The target was a cysteine-rich CPCC domain-containing protein from Clostridia.

Target sequence: MSKWKIDNWIEECALKPIEYFSPTAIQKDLDIEINQIFDRLMFLVNDEKLKLSWRIVCPFCFRQVDICNNNDVLPRYVDCWECGEIEVTKDMVYPLFSISDEYRQELLKQKKTQKKSHPLLFARREKARISCH

Starting minibinder sequence: QRKKTEAELFKQAFEYGIQSLKSALKNGRYFGGDEFDSEEEAEKYYESLLEAMQRAYDRLEKEEQ

Backbone model:
């Protein structure tokens, strides 16, 4: 039941131009416990429908300064516009997710068929939060 | 030194993520804190996310054995 809501949220996110989303964005929209959300997201990463990336955040001003894919080496240094060059440490790294290209294409094909069957769902997308980032 | 595998890089980043949540809870400073209605809500979210990330990390370690 919670899996269905999370999967639907991801399917709707695939129609947006936003590449990354956080577990927080899903929790805010669905009011589901974050542990259920994270578990589902990791299952979908293992199923290769999602990709895991890492947001690097300045520990002083809390601005995002970089995003790294899970297959890449974390950068040794990042540049913060406010705080200058900062060595990446074990307090700067937060999870992000993106929809794999293959799965996004599959969802777009399904949405074309579903759009013919459910026009009100597409008419109501404007109320979706912008929190997919 | 040899080049790290994708699995080792993934595990390393995951460890950094877990430590980031632990540091936030220790210091009471939360990335995205303005998205929560209160510090208590942010704390509960970070505690729950930490637990979920720890479970996922433990599964990774079991698969390496």
């Amino acid at each position: 039941m919670s899996k269905w809501k999370i999967d639907n949220w991801i399917e709707e996110c695939a129609l947006k131009p936003i590449e990354y989303f956080s577990p927080t964005a899903i929790q805010k929209d669905l009011d589901i416990e974050i542990n259920q959300i994270f578990d589902r997201l990791m299952f979908l990463v293992n199923d290769e429908k999602l990709k895991l990336s890492w947001r690097i955040v300045c520990p002083f001003c809390f601005r995002q300064v970089d995003i790294c894919n899970n297959n890449d080496v974390l950068p040794r240094y990042v540049d913060c516009w406010e705080c200058g060059e900062i060595e990446v440490t074990k307090d700067m790294v937060y999870p992000l997710f993106s929809i794999s290209d293959e799965y996004r294409q599959e969802l777009l094909k399904q949405k074309k068929t579903q759009k013919k069957s459910h026009p009100l769902l597409f008419a109501r997308r404007e109320k979706a939060r912008i929190s997919c980032h | 030194q040899r080049k790290k595998t994708e699995a080792e890089l993934f595990k390393q980043a995951f460890e950094y993520g877990i430590q980031s949540l632990k540091s936030a809870l220790k210091n009471g400073r939360y990335f995205g804190g303005d998205e929560f209605d209160s510090e208590e809500e942010a704390e509960k979210y970070y505690e729950s996310l930490l637990e979920a990330m720890q479970r996922a990390y433990d599964r990774l370690e079991k698969e390496e054995q």

All structures and effects on binding described here were computed predictions, not measurements.

## Trial 1: positions 9 and 16

The binder received two replacements, L to M at position 9 and Y to F at position 16. L9 had touched target V73, and Y16 had rested against target L74, T89, K90 and V93. Predicted affinity fell, and the starting design was retained. Both new residues kept the same partners, so the contacts did not explain the loss.

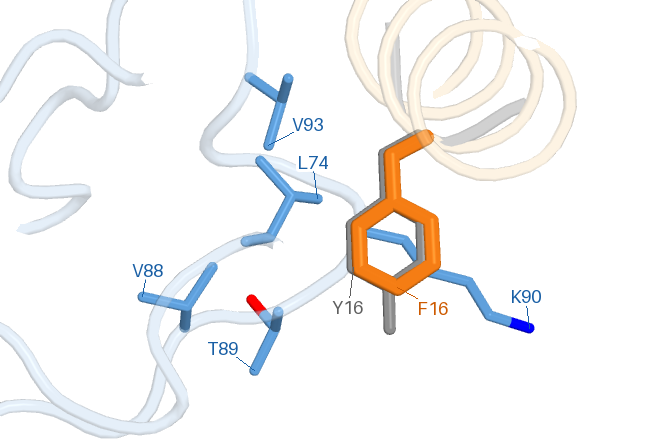
Y to F at position 16, with the old side chain in gray, the new one in orange, and target L74, V88, T89, K90 and V93 in blue. Each close-up shows one of several predicted models, with close polar atoms joined by dashes; the text counts only contacts that most of the models share.

## Trial 2: positions 10 and 13

F to Q at position 10 was paired with A to G at position 13. F10 had contacted target L52 and N70, and A13 target W54 and L74. The variant was predicted to bind more tightly and became the best design so far. Q10 kept only N70, while G13 grazed target W54 and V93. Binder L9 gained target N71 and D72, and binder Q12 gained L74, suggesting that reduced bulk let the first helix settle closer.

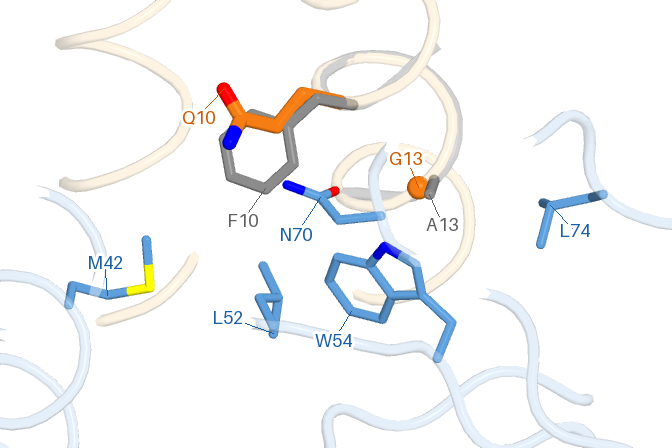
F to Q at position 10 and A to G at position 13, near target L52, W54, N70 and L74.

## Trial 3: positions 12 and 53

Next came Q to L at position 12, which had touched target L74, and M to Y at position 53, which had lain against target F38, W54 and P95. Predicted binding was much weaker, and neither replacement was kept. L12 had no stable partner, Y53 lacked the W54 contact, and binder L21 lost target Y94. A rigid ring may have fitted this nonpolar patch less well than flexible methionine.

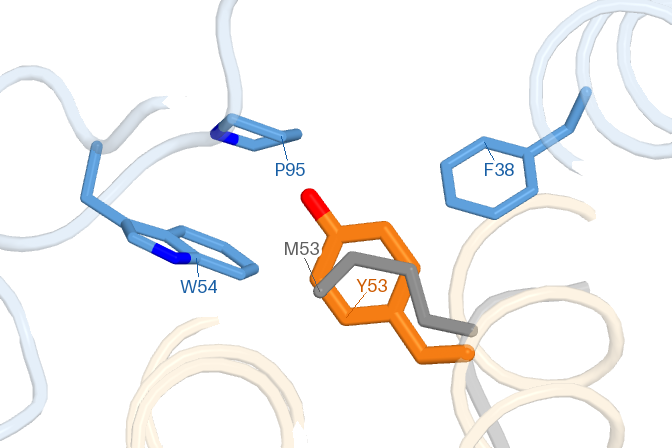
M to Y at position 53, beside target F38, W54 and P95.

## Trial 4: positions 17 and 19

This trial combined G to F at position 17 with Q to Y at position 19. G17 had only brushed target W54 and V93, and Q19 had contacted target K90. Predicted affinity fell sharply, and the pair was dropped. F17 reached target F38, W54, Y94 and P95, and Y19 added target D91, but binder Q12, F14 and L21 all lost contacts. The ring at position 17 probably crowded out its neighbors.

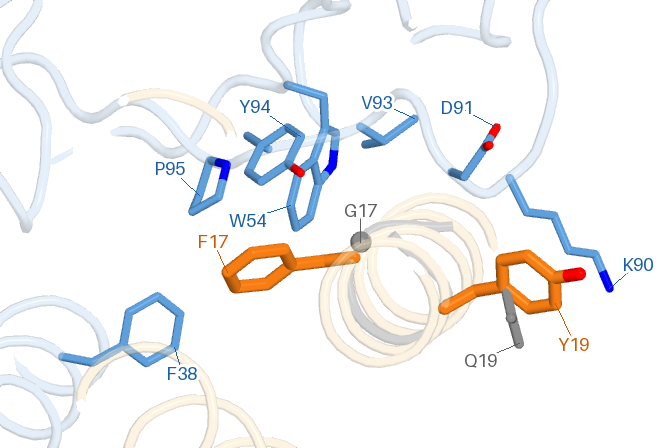
G to F at position 17 and Q to Y at position 19, with target F38, W54, K90, D91 and Y94.

## Trial 5: positions 6 and 31

The replacements were E to Y at position 6, which had grazed target N71, and F to I at position 31, a loop site lying against target R55, V57, F62 and Y94. They were predicted to diminish binding and were set aside. Y6 met N71 more fully, whereas I31 no longer reached target R55. Isoleucine may have covered this broad patch less well than a flat ring.

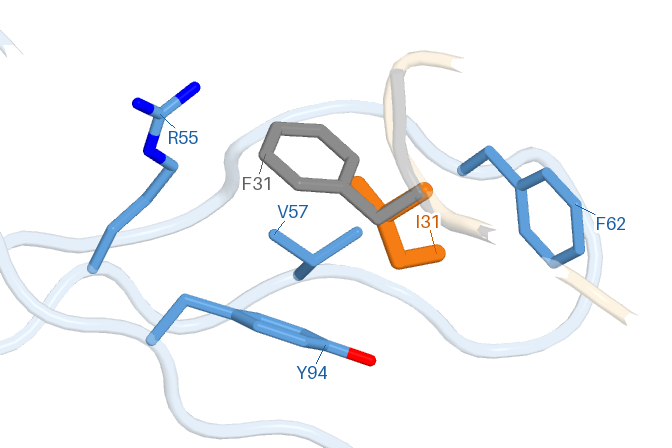
F to I at position 31, facing target R55, V57, F62 and Y94.

## Trial 6: positions 31 and 36

The binder loop received F to D at position 31 and F to S at position 36. F31 had covered the target patch around F62, while F36 had no consistent target partner. The variant was predicted to bind far more weakly and was discarded. D31 retained only F62, S36 skimmed target K28, and binder R29 and Y45 lost their hydrogen bonds to the target. A charge likely suited the largely nonpolar patch poorly, and removing both rings may have loosened the loop.

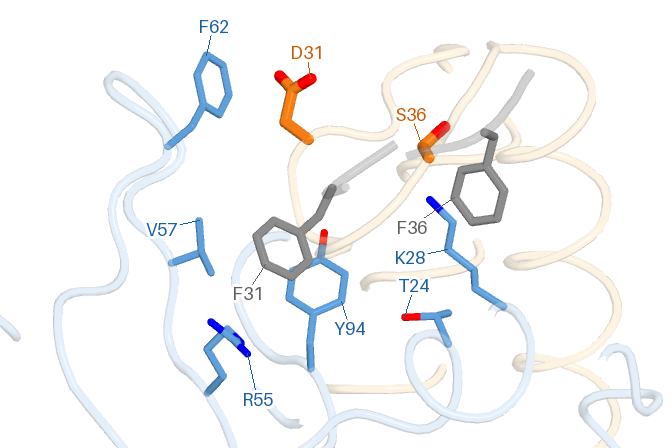
F to D at position 31 and F to S at position 36, with target T24, K28, V57, F62 and Y94.

## Trial 7: positions 17 and 49

G to E at position 17 accompanied L to F at position 49. G17 had lightly touched target W54 and V93, and L49 had leaned on target I34 and F38. Predicted affinity fell steeply, so the best design so far stood. No reliable binding arrangement emerged. A buried charge at position 17 or crowding at position 49 could have been responsible.

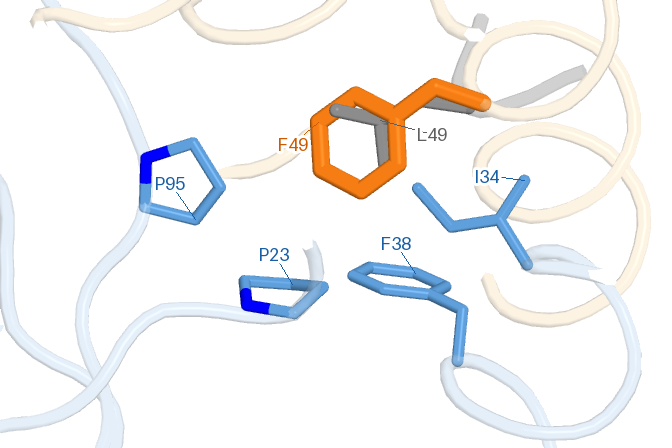
L to F at position 49, near target P23, I34, F38 and P95.

## Trial 8: positions 17 and 19

G to A at position 17 was combined with Q to G at position 19. G17 had scarcely reached target W54 and V93, and Q19 had rested on target K90. The pair was predicted to boost binding and was carried forward. A17 sat firmly against W54 and V93, G19 only brushed K90, and binder S23 gained target D91, although binder A52 lost target N35. The added methyl group plausibly filled a small gap, but neither replacement was tested alone.

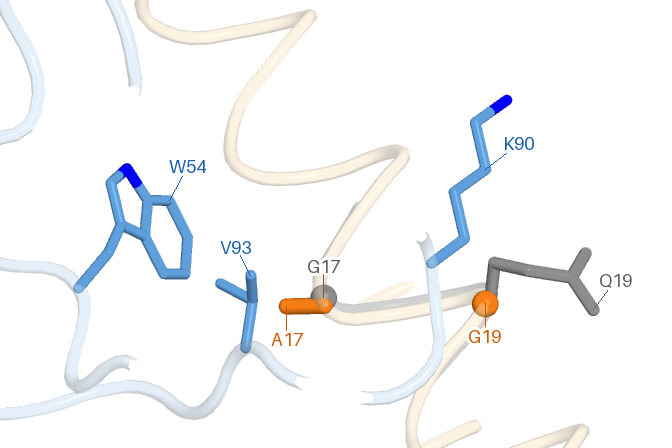
G to A at position 17 and Q to G at position 19, beside target W54, K90 and V93.

## Trial 9: positions 29 and 52

This trial made R to M at position 29 and A to K at position 52. R29 had touched target F62 and hydrogen-bonded to the backbone of target P59, and A52 had contacted target F38. Predicted binding was essentially unchanged, and the pair was not adopted. M29 kept only F62. K52 added target N35 and a salt bridge to target D39, while binder R55 lost its own bridge to D39. Gains and losses may have canceled.

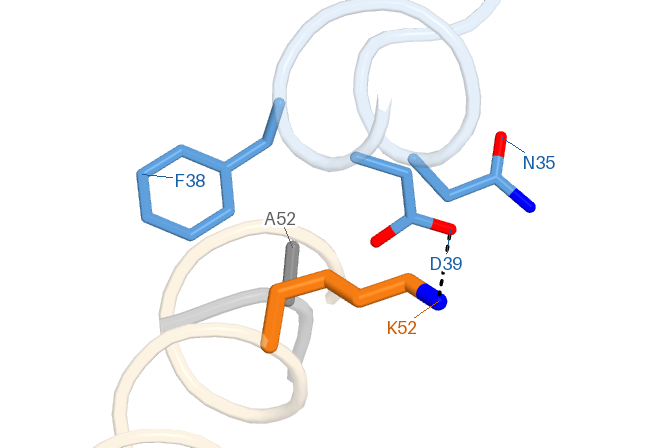
A to K at position 52, with target N35, F38 and D39.

## Trial 10: positions 20 and 55

S to K at position 20 came with R to Y at position 55. S20 had nestled against target D91, V93 and Y94, hydrogen-bonding to the target backbone at K90, M92 and V93. Binder R55 had formed the salt bridge with target D39. Predicted binding was far weaker, and the variant was rejected. It could not be placed on the target with confidence. Lysine was probably too long for the serine's niche, and neutral tyrosine could not supply a salt bridge.

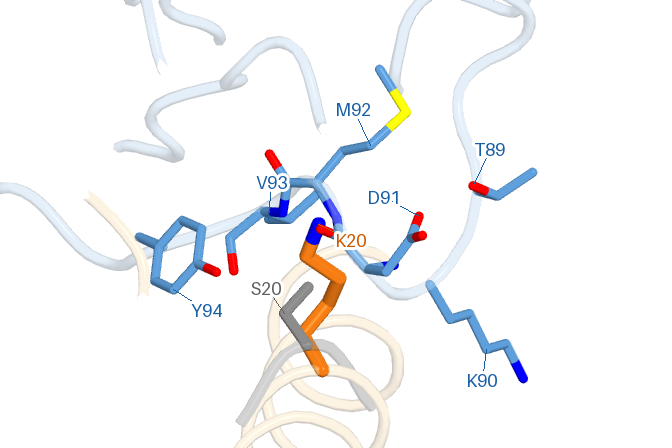
S to K at position 20, overlaid on the earlier design's pose, with target T89 through Y94.

## Trial 11: positions 13 and 14

The first helix received G to M at position 13 and F to R at position 14. G13 had skimmed target W54, L74 and V93, and F14 had sat among target F38, M42, L52 and W54. The replacements were predicted to diminish binding greatly and were not kept. The modelled complex was too uncertain to assign contacts. Methionine may have lacked room, and arginine would have brought charge into a hydrophobic pocket.

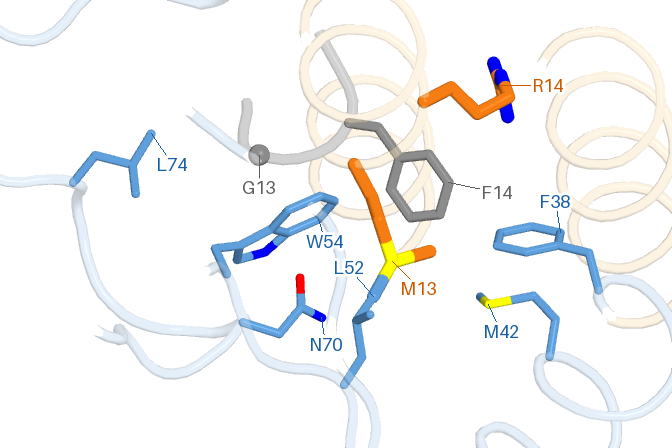
G to M at position 13 and F to R at position 14, near target F38, M42, L52, W54 and L74.

## Trial 12: positions 20 and 29

S to A at position 20 was paired with R to G at position 29. Both old residues had hydrogen-bonded to the target backbone, S20 at K90, M92 and V93 and R29 at P59. Predicted affinity fell markedly, and the pair was dropped. A20 kept the backbone-to-backbone bond with K90 but lost those to M92 and V93, while G29 merely grazed target F62. Since the P59 bond had also vanished in trial 9 at no net cost, the missing serine hydroxyl was a likely cause, though glycine may also have weakened the loop's fit.

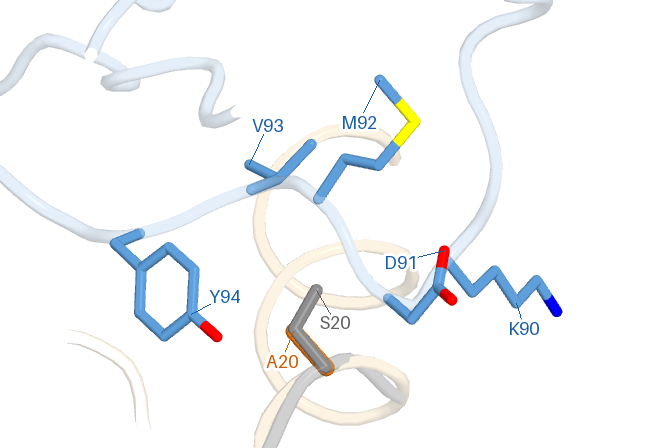
S to A at position 20, beside target K90 through Y94.

## Trial 13: positions 14 and 53

F to S at position 14 and M to F at position 53 altered two binder residues that had shared target F38 and W54. The variant was predicted to bind much more weakly, leaving the best design so far in place. Its position on the target was unresolved. Serine presumably left the hydrophobic pocket unfilled, and a ring on the second helix apparently could not compensate.

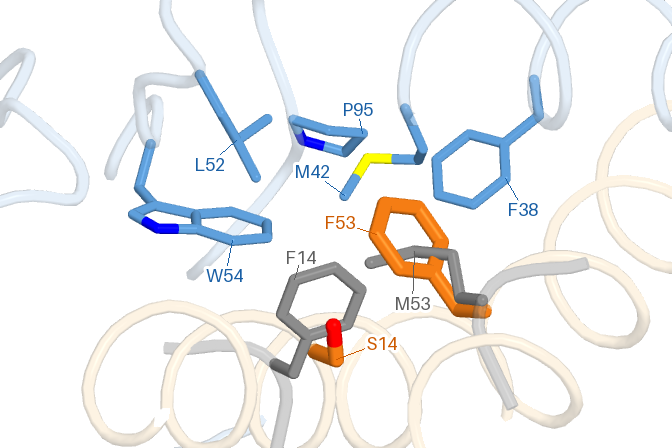
F to S at position 14 and M to F at position 53, with target F38, M42, L52, W54 and P95.

## Trial 14: positions 16 and 53

Y to I at position 16 accompanied M to V at position 53. Y16 had spanned target L74, V88, T89, K90 and V93, and M53 had met target F38, W54 and P95. A large fall in predicted affinity followed, and neither replacement was retained. I16 kept only L74 and V93, and V53 only F38. Both shorter, branched side chains seemed to lack the necessary reach.

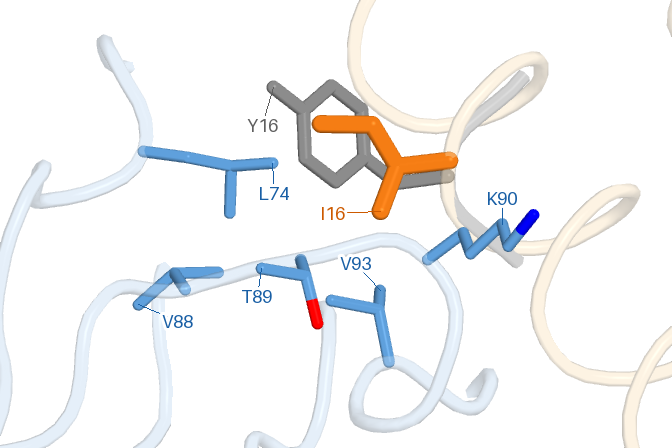
Y to I at position 16, facing target L74, V88, T89, K90 and V93.

## Trial 15: positions 17 and 55

The binder received A to Y at position 17, which had touched target W54 and V93, and R to Y at position 55, which had paired with target D39. Predicted binding was weaker, and the variant was set aside. Y17 reached target F38, W54, Y94 and P95, but binder F14, S20 and L21 lost contacts, and Y55 found no lasting partner. Crowding and the lost D39 bridge probably outweighed the gains, which included a salt bridge from binder E35 to target K28.

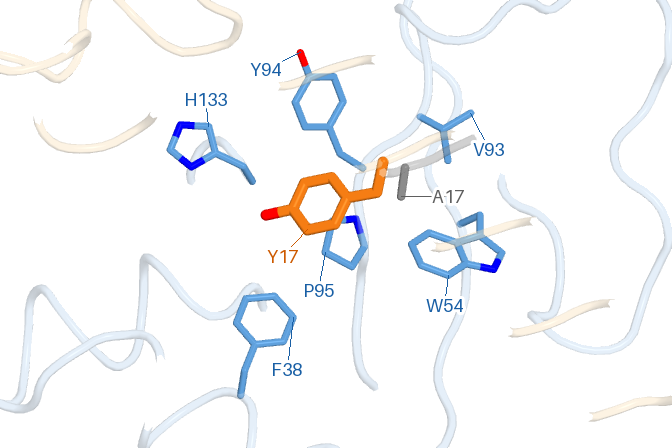
A to Y at position 17, among target F38, W54, V93, Y94 and P95.

## Trial 16: positions 20 and 45

S to E at position 20 was combined with Y to F at position 45. S20 had bonded to the target backbone at K90, M92 and V93. Y45 had hydrogen-bonded to target T24 and touched target Q27 and I34. The pair was predicted to diminish binding severely and was discarded. E20 gained a hydrogen bond to target Y94 but lost those to M92 and V93, and F45 kept its neighbors without bonding to T24. The loss of either hydroxyl could have mattered.

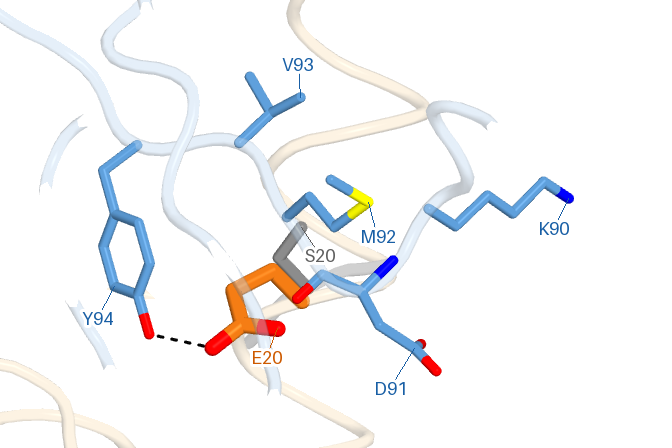
S to E at position 20, with target K90 through Y94.

## Trial 17: positions 14 and 17

F to I at position 14 came with A to V at position 17. F14 had contacted target F38, M42, L52 and W54, and A17 target W54 and V93. Predicted affinity fell, and the pair was not kept. V17 added target Y94 and P95, but I14 held only W54, and binder E6, L49 and M53 lost contacts. Isoleucine likely underfilled the pocket, while valine may have nudged the helices away from the target.

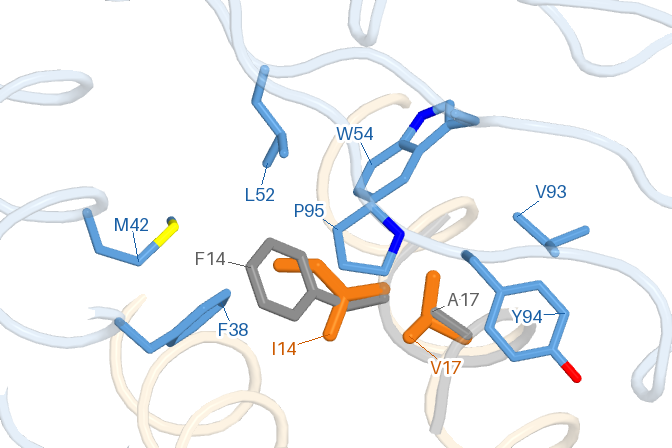
F to I at position 14 and A to V at position 17, near target F38, M42, L52, W54 and V93.

## Final design

The overall best design came from trial 8 and was predicted to bind far more tightly than the start, with a confidently modelled interface. It carried F to Q at position 10, A to G at position 13, G to A at position 17 and Q to G at position 19.

Final sequence: QRKKTEAELQKQGFEYAIGSLKSALKNGRYFGGDEFDSEEEAEKYYESLLEAMQRAYDRLEKEEQ

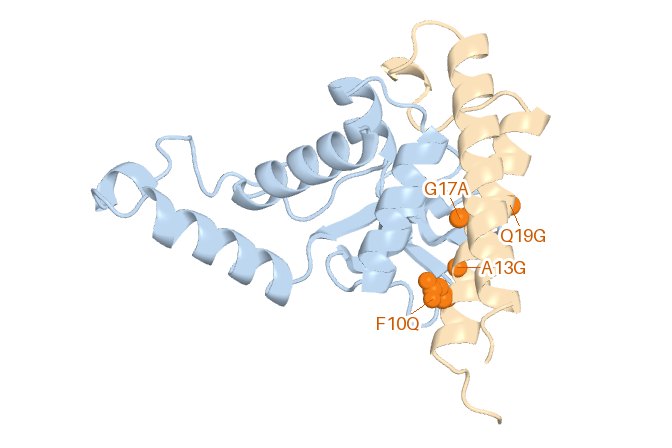
The final complex, with the target in pale blue, the binder in pale orange, and side chains that differ from the start as orange spheres.

## What the predictions favored

Because replacements always came in pairs, preferences at single positions remained inferences. The predictions favored a close hydrophobic fit around target F38 and W54, supplied by binder F14, L49 and a long, flexible M53. Nearby, they favored very small binder residues, glycine at position 13 and alanine at position 17. Aromatic rings suited binder position 16, against target L74 and the loop around K90, and position 31, against target V57, F62 and Y94.

The favored polar contacts were a small hydroxyl at binder position 20 for the target backbone at M92 and V93, a tyrosine at position 45 for target T24, and a positive charge, as at position 55, for target D39. The predictions argued against bulk at binder positions 13 and 17, charge in the nonpolar patches, smaller side chains at positions 14, 16 and 31, rings or short branches at position 53, and giving up the serine at position 20.